# Nanobody design against Faecalibacterium alanine racemase

The target is alanine racemase from Faecalibacterium, possibly a single domain of it.

Target sequence: MGSVLQVIGIMPLKKNVPHPRTADWKLKTCPECGRECWYQTNNAKLVLRVNPDMKFVCSECALKAGRN

Starting nanobody, numbered sequentially along the chain: QVQLVESGGGSVQAGGSLRLSCVASGDTSSIFIVGWFRQAPGKEREGVAALNRRRGRIYYADSVKGRFTVSLDNAKNTVYLQMNSLKPEDTALYYCAAFTTFTANREYPLNNNYWGQGTQVTVSA

Co-folded model of the target and the binder:
Amino acid sequence: MGSVLQVIGIMPLKKNVPHPRTADWKLKTCPECGRECWYQTNNAKLVLRVNPDMKFVCSECALKAGRN
Amino acid sequence: QVQLVESGGGSVQAGGSLRLSCVASGDTSSIFIVGWFRQAPGKEREGVAALNRRRGRIYYADSVKGRFTVSLDNAKNTVYLQMNSLKPEDTALYYCAAFTTFTANREYPLNNNYWGQGTQVTVSA
């Protein structure tokens, strides 16, 4: 098996999106860097049912992971 | 860099059927999950159905299982939601959503989920 693109859900950073866009956005910390970001709870529920190994990180950490 | 356009909504009597379409354009090869959400007035948006293109895994919410079918036409970049045996409680604005992989070397991958503007479904008793 060759290198596989990582399937990552991206959480918008609070500094870039100060207010939740819908009521189901909950404030969480990025597990990789600790920055505050938005977890889109209804999206995540659906996605995890069809892709249970999905990880959620902020956009900056997703970029770093893609570069490695 | 994915655009989604829903169509097929409308008004129908209880027991009726509708088929929603969602046409994707842009970087469609990056889409790995497609799904349908709905939101009724005063309620939270809920996931209705989803399909994982890589694994073929399909999910339906319990409230629609057995009545709704999600499918994909790759040649047309179109996702369908066939809705049968419709009930008044299915009345909602229905949204198509796509979730993409991201590629290495992208600067600030600001978004990997994309949404259409929605199509209204109204089911009268």
């Amino acid at each position: 098996m060759g290198s596989v693109l990582q399937v990552i859900g991206i959480m918008p950073l609070k500094k870039n999106v100060p207010h939740p866009r819908t009521a189901d956005w909950k404030l969480k910390t990025c597990p990789e860097c600790g920055r505050e970001c938005w977890y889109q709870t209804n999206n995540a529920k659906l996605v995890l049912r069809v892709n249970p190994d999905m990880k959620f990180v902020c956009s900056e950490c997703a970029l770093k992971a893609g570069r490695n | 860099q994915v655009q989604l356009v829903e169509s097929g909504g409308g008004s129908v009597q209880a027991g009726g059927s509708l088929r929603l379409s969602c046409v994707a354009s842009g970087d469609t090869s990056s889409i790995f999950i497609v799904g349908w959400f709905r939101q009724a007035p005063g309620k939270e948006r809920e996931g209705v159905a989803a399909l994982n293109r890589r694994r073929g895994r399909i999910y339906y919410a319990d409230s629609v299982k057995g009545r709704f079918t999600v499918s994909l036409d790759n040649a047309k970049n179109t996702v369908y939601l066939q809705m049968n045996s419709l009930k008044p409680e299915d009345t909602a604005l229905y949204y198509c959503a796509a979730f993409t992989t991201f590629t290495a070397n992208r600067e600030y991958p600001l978004n990997n989920n994309y949404w259409g503007q929605g199509t209204q479904v109204t089911v009268s008793a």

All structures and binding outcomes here are predictions, with no experimental measurements behind them.

## Step 1: L110Q/N112T

From what the model says, L110Q/N112T likely diminishes binding. In the parent sequence, CDR3 residue N112 hydrogen-bonds to the backbone of target I8 and I10 and lies against I10, which binder L110 only grazes. Threonine may be too short to keep those bonds, but the variant cannot be placed reliably on the target, so this remains a guess. Both substitutions are dropped.

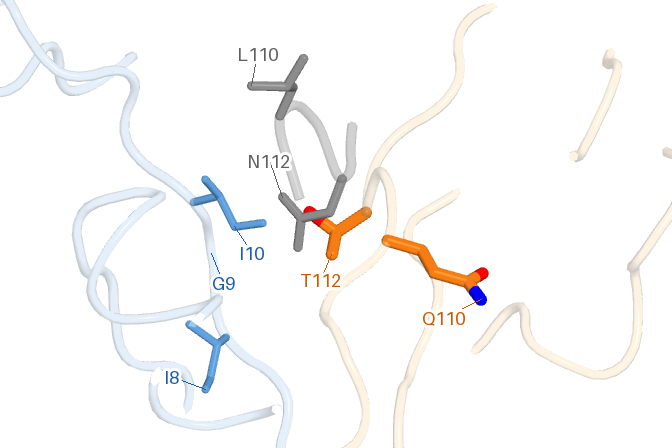
N112T and L110Q near target I8, G9 and I10, with old side chains gray, new ones orange and target residues blue. Only one of the repeated predictions is pictured each time, with dashes for its possible hydrogen bonds; the discussion ignores those that don't recur across predictions.

## Step 2: F32L/N52F/Y108G

The mutant F32L/N52F/Y108G is predicted to be affinity-reducing. The substitutions touch all three binder loops: F32 in CDR1 rests on target V7 and M54, N52 in CDR2 hydrogen-bonds to the backbone of target V50, and Y108 in CDR3 covers target E60 and L63. Phenylalanine cannot supply asparagine's hydrogen bond, and glycine has no side chain to pack. No dependable complex emerges to show which loss matters, and the parent sequence stays.

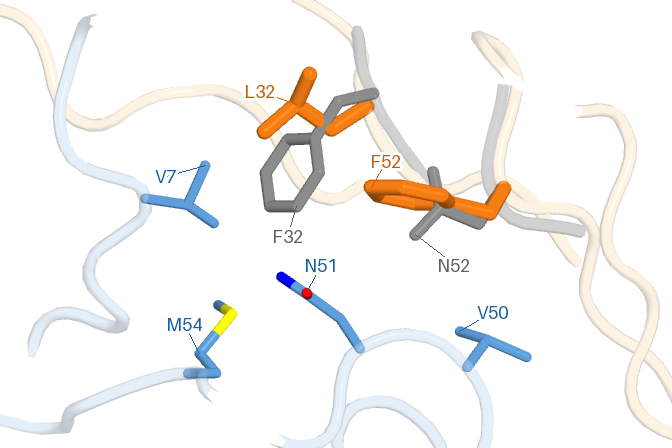
N52F and F32L near target V7, V50, N51 and M54, with the variant laid onto the earlier pose.

## Step 3: R55H/Y59I/N112R

The binder is changed by R55H/Y59I/N112R, and the expected result is impaired binding. In CDR2, R55 forms a salt bridge with target D53, while Y59 lies on L46 and R49 of the target helix. Histidine is shorter than arginine and mostly uncharged, isoleucine lacks the broad ring, and arginine at 112 replaces a compact backbone partner. Any of these could contribute, as the variant's placement is uncertain. None is kept.

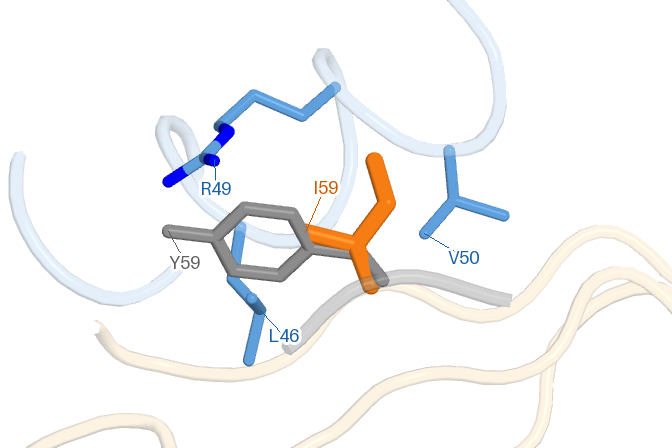
Y59I beside target L46, R49 and V50.

## Step 4: N52L/R57A

With N52L/R57A, the binder is predicted to bind more weakly than the parent sequence. These CDR2 residues both touch target V50 and hydrogen-bond to the target backbone, N52 at V50 and R57 at R49. Neither new side chain can make such a bond, which may leave the end of the helix without polar partners. The model finds no convincing arrangement to check this against, and the pair is set aside.

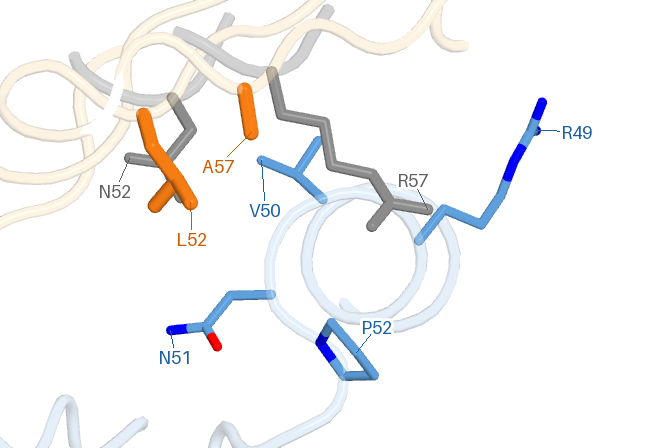
N52L and R57A around target R49, V50, N51 and P52.

## Step 5: F32Y/N112W

The substitution set F32Y/N112W roughly matches the parent sequence in predicted binding. The binder, however, sits differently. Its Y32 keeps target V7, gives up M54 and hydrogen-bonds to N51. Binder W112 leaves target I8 and I10 for the helix, packing against N43, L46 and V47 and bonding to the N43 backbone.

Elsewhere, binder R55 and N111 gain hydrogen bonds to target N51 and Q40, while binder F37 and W115 lose target N43 and R57 loses its backbone bond. The gains and losses appear to cancel, and the parent sequence is retained.

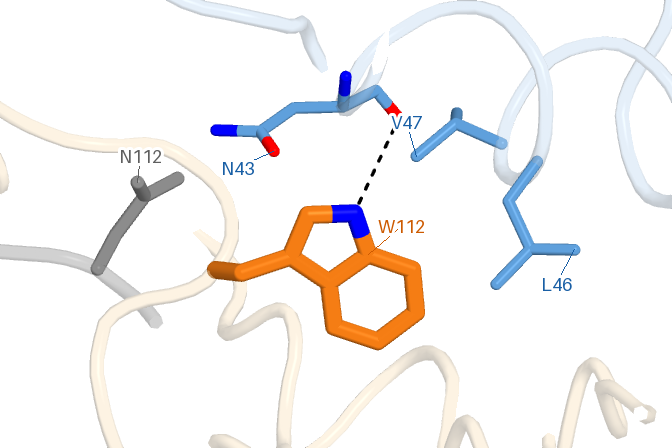
N112W against target N43, L46 and V47, with the old binder laid onto the new pose.

## Step 6: F99W/T103P

The model suggests that F99W/T103P likely enhances binding. In CDR3, F99 touches target N43 and V47, whereas W99 holds only V47 in this structure. Position 103 has no consistent target contact before or after. The one added interaction is a hydrogen bond from framework E44 to target N42.

These contacts do not fully explain the gain. The larger ring may fill space better, or proline may stiffen the loop. Both substitutions enter the parent sequence.

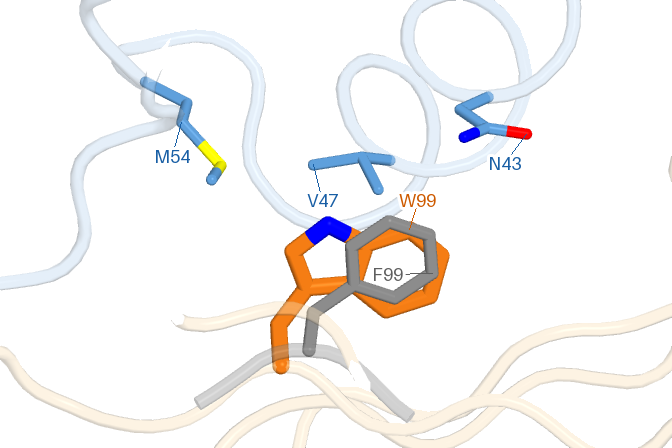
F99W near target N43, V47 and M54.

## Step 7: R57I/E107R/Y108S

The model classes R57I/E107R/Y108S as affinity-enhancing. Binder I57 keeps the packing on target V50, a good match for an aliphatic side chain, and gives up the bond to the R49 backbone. That bond therefore seems dispensable, which points tentatively to N52 as the more important loss in step 4.

In CDR3, Y108 by now only brushes target L63, and the smaller S108 settles against A62. Binder position 107 remains marginal to L63 despite its reversed charge. The gain comes even though binder E44 now lies near the like-charged target D24. All three substitutions are carried forward, with their separate contributions unknown.

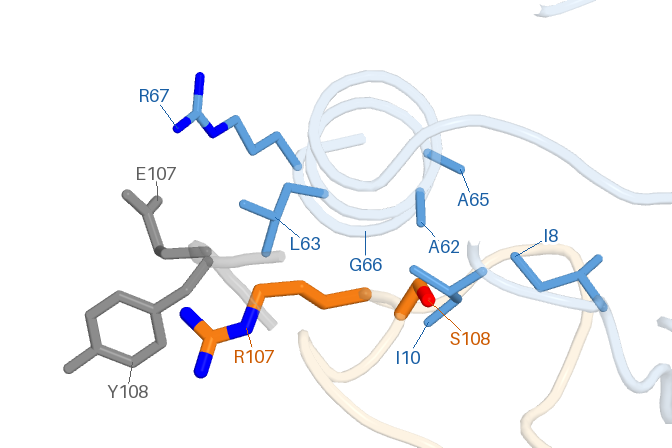
Y108S and E107R near target I8, I10, A62, L63 and G66, with the old binder laid onto the new pose.

## Step 8: F32V/P109A

Introducing F32V/P109A leads to a predicted enhancement of binding. Valine preserves the CDR1 contact with target V7 using less bulk, while CDR3 position 109 loses its faint touch on target I10. The new contacts arise elsewhere: binder I33 reaches target V47, R54 hydrogen-bonds to the backbone of target L5, and W99 meets target M54. A smaller residue at 32, a freer loop at 109, or both may let the binder seat more closely. This becomes the parent sequence.

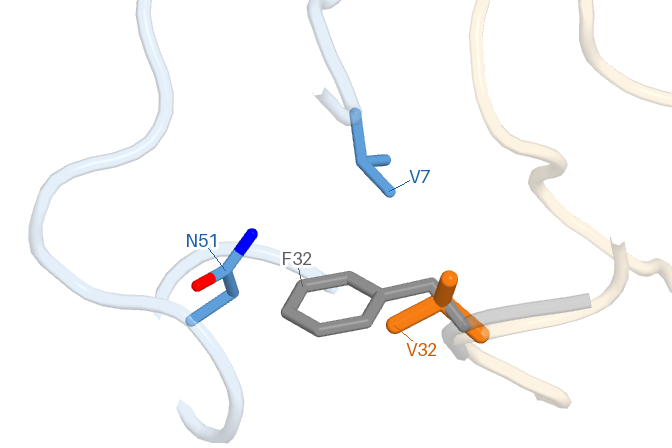
F32V beside target V7 and N51.

## Step 9: T100V/L110D

The T100V/L110D variant is expected to bind about as strongly as the parent sequence. Binder position 100 stays at the margin of target V7, so exchanging a hydroxyl for a methyl changes little. Binder L110, which now packs against target S59 and L63, becomes an aspartate that merely skims I10. That packing is apparently not essential, but the pair offers no advantage and is not adopted.

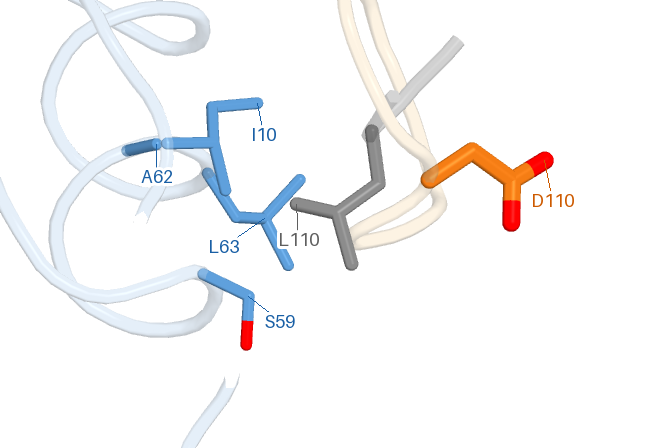
L110D near target I10, S59, A62 and L63.

## Step 10: A104N/N112Y

In the prediction, A104N/N112Y underperforms the parent sequence. Binder A104 makes a main-chain hydrogen bond with target R67, and N104 has no lasting contact. Binder Y112 still touches target I10 but loses asparagine's bond to the I8 backbone. Binder W99 and F102 also lose target N43 and L63, respectively. Removing two backbone attachments plausibly loosens CDR3 more widely, and neither substitution is kept.

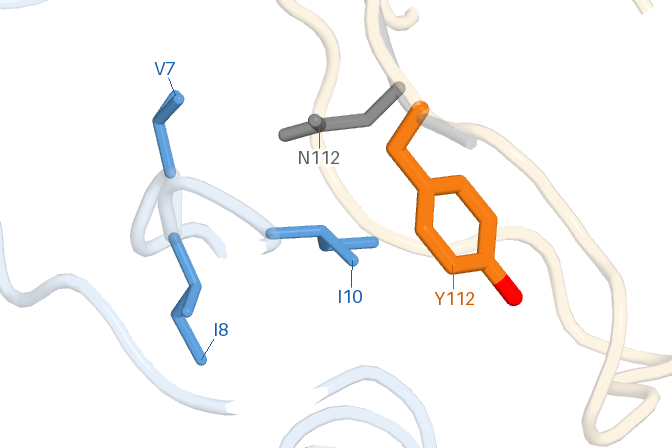
N112Y beside target V7, I8 and I10.

## Step 11: V32Y/Y59V

According to the model, V32Y/Y59V likely diminishes binding by a wide margin. Binder Y32 still contacts target V7, but V59 loses target L46 and sits on R49 and V50. The backbone of binder Y60 gains a bond to target R49, while binder K65 comes unfavorably close to that same positive residue. Binder R54, W99 and F102 lose target L5, N43 and L63, respectively.

Tyrosine at 32 was tolerated in step 5, so losing the ring at 59 is the likelier cause, although the sequence and pose differed then. The parent sequence stands.

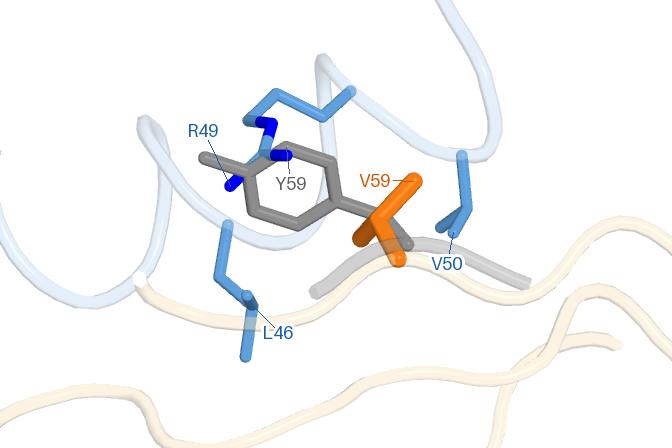
Y59V against target L46, R49 and V50.

## Step 12: W99L/T101Y

The mutant W99L/T101Y is classed as strongly affinity-reducing by the model. Binder W99 spans target N43, V47 and M54, whereas leucine reaches only V47. Binder Y101 touches target L5 as threonine does, yet the R54 bond to that residue's backbone disappears, along with the contact between F102 and target L63. Too little bulk at 99 and too much at 101 could both contribute. The pair is discarded.

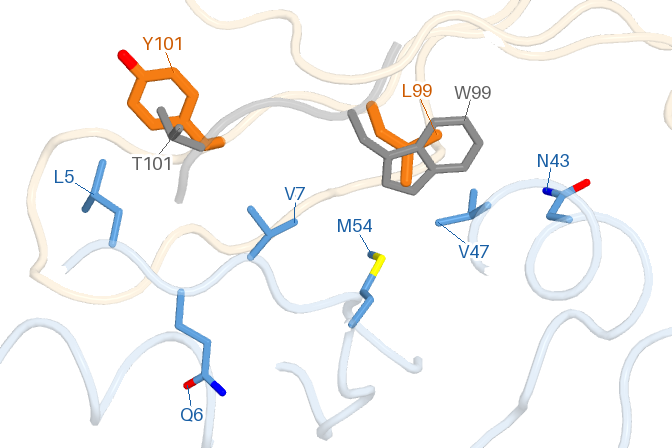
W99L and T101Y among target L5, Q6, V7, N43, V47 and M54.

## Step 13: A50V/T101Y

Changing the binder by A50V/T101Y brings a large predicted impairment. Binder A50, in CDR2, fits against target L46 and V50, where a branched side chain may not have room. Binder T101 lies on target L5, and tyrosine may crowd that site. With no trustworthy structure for the variant, the two effects cannot be separated, and the parent sequence is unchanged.

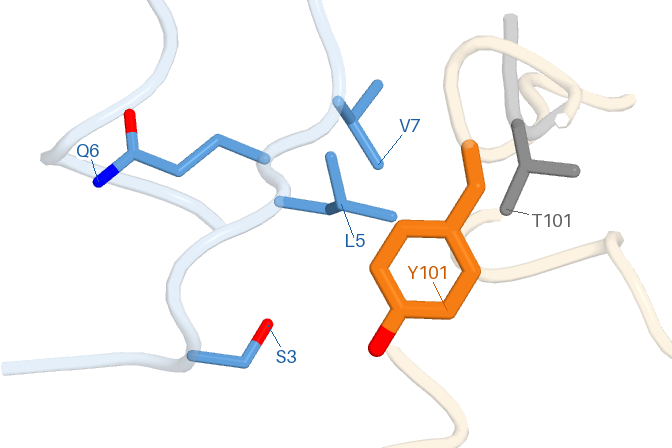
T101Y near target S3, L5, Q6 and V7.

## Step 14: F102L/N105L

With F102L/N105L, predicted binding is about as strong as in the parent sequence. Binder F102 nestles among target I8, I10, A62, L63 and G66 and makes a main-chain bond with Q6, while L102 retains only I8. Binder position 105 loses a glancing contact with target G66. The contacts do not explain why so much can be lost at so little cost, though leucine does keep the site hydrophobic. The substitutions are not carried forward.

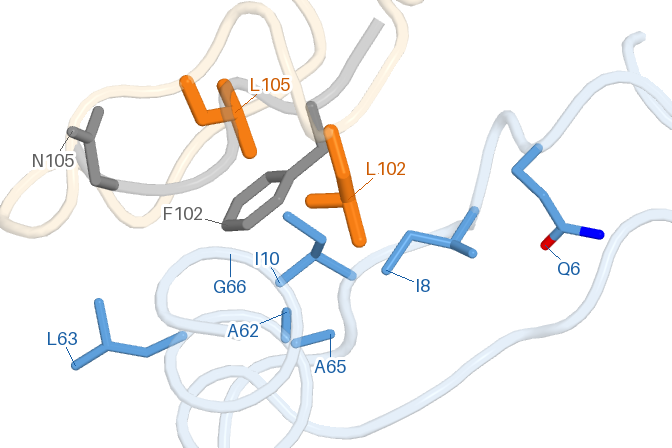
F102L and N105L near target Q6, I8, I10, A62, L63 and G66.

## Step 15: N52W/T101Y

The set N52W/T101Y falls far below the parent sequence in predicted binding. Binder W52 lies on target V50 and N51 but lacks the bond to the V50 backbone, and Y101 slips from target L5 to the edge of Q6. Binder R55 loses its salt bridge to target D53, R54 its bond to L5, and I33 its contact with V47. The large rings may push both loops out of position. Every variant containing T101Y fares much worse, though it never appears alone. Neither substitution is retained.

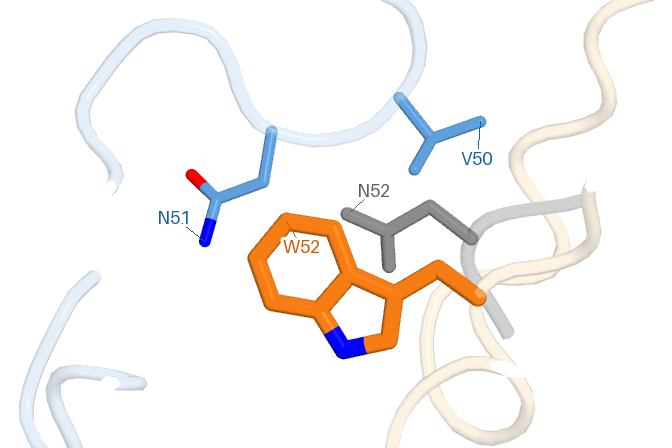
N52W beside target V50 and N51.

## Step 16: W99Q/T101L/A104V

From the model's output, W99Q/T101L/A104V likely weakens binding greatly. Binder Q99 keeps only target V47, L101 moves from target L5 to V7, and V104 trades the main-chain bond with target R67 for packing on G66.

The binder shifts, and its N105, R107 and A109 find target A65, Q6 and L5, respectively. These contacts apparently do not make up for the reduced coverage at 99 or for binder V32, I33 and R54 losing target V7, V47 and L5. The parent sequence remains.

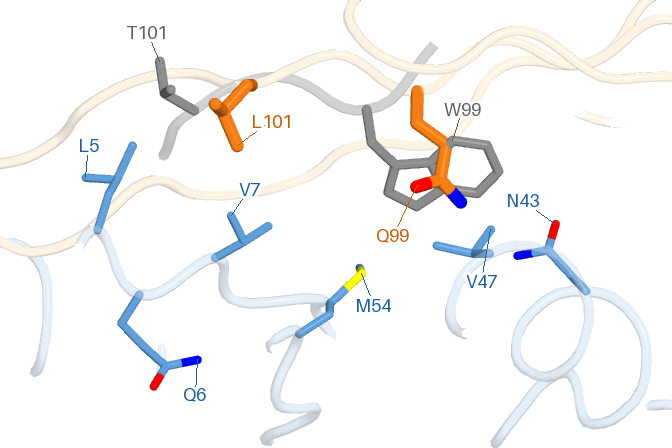
W99Q and T101L among target L5, Q6, V7, N43, V47 and M54.

## The final design

The best design is the one from step 8, carrying F32V/R57I/F99W/T103P/E107R/Y108S/P109A. It is predicted to bind far better than the starting nanobody, with moderate confidence in the modelled interface.

Final sequence: QVQLVESGGGSVQAGGSLRLSCVASGDTSSIVIVGWFRQAPGKEREGVAALNRRRGIIYYADSVKGRFTVSLDNAKNTVYLQMNSLKPEDTALYYCAAWTTFPANRRSALNNNYWGQGTQVTVSA

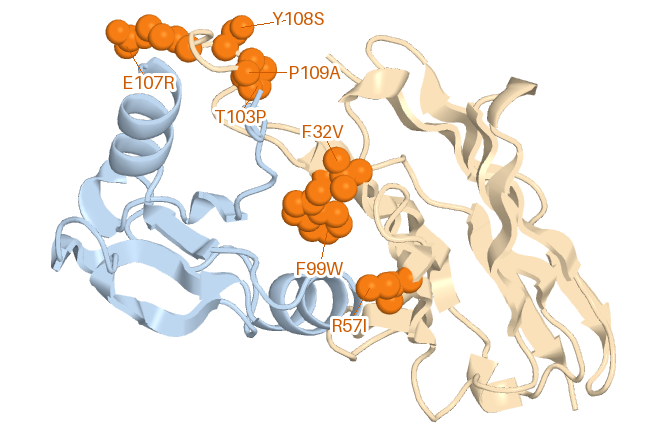
The whole final complex, with the target pale blue, the binder pale orange and side chains that differ from the start as orange spheres.

## What this target wants from a binder

The predictions favor close, largely hydrophobic coverage of the target helix at N43, L46, V47 and V50. The binder provides this with broad aromatics at 99 and 59, a small A50, aliphatic I33 and I57, and framework F37 and W115. On the target's N-terminal segment, they favor compact V32 against V7 and T101 against L5. Binder F102 bridges that segment and the helix around target A62, although leucine appears tolerable there.

Polar contacts surround this packing. The favored design keeps binder N52, R54, A104 and N112 bonded to the target backbone at V50, L5, R67 and I8, respectively, and pairs binder R55 with target D53. Binder positions 100, 105 and 110 look more permissive.

The predictions argue against hydrophobic replacements for N52, bulkier residues at 50, 101 or 104, and smaller ones at 59 or 99. Replacing N112 breaks even only in a variant with a shifted pose. Because every step combines substitutions, these preferences for individual positions are inferences.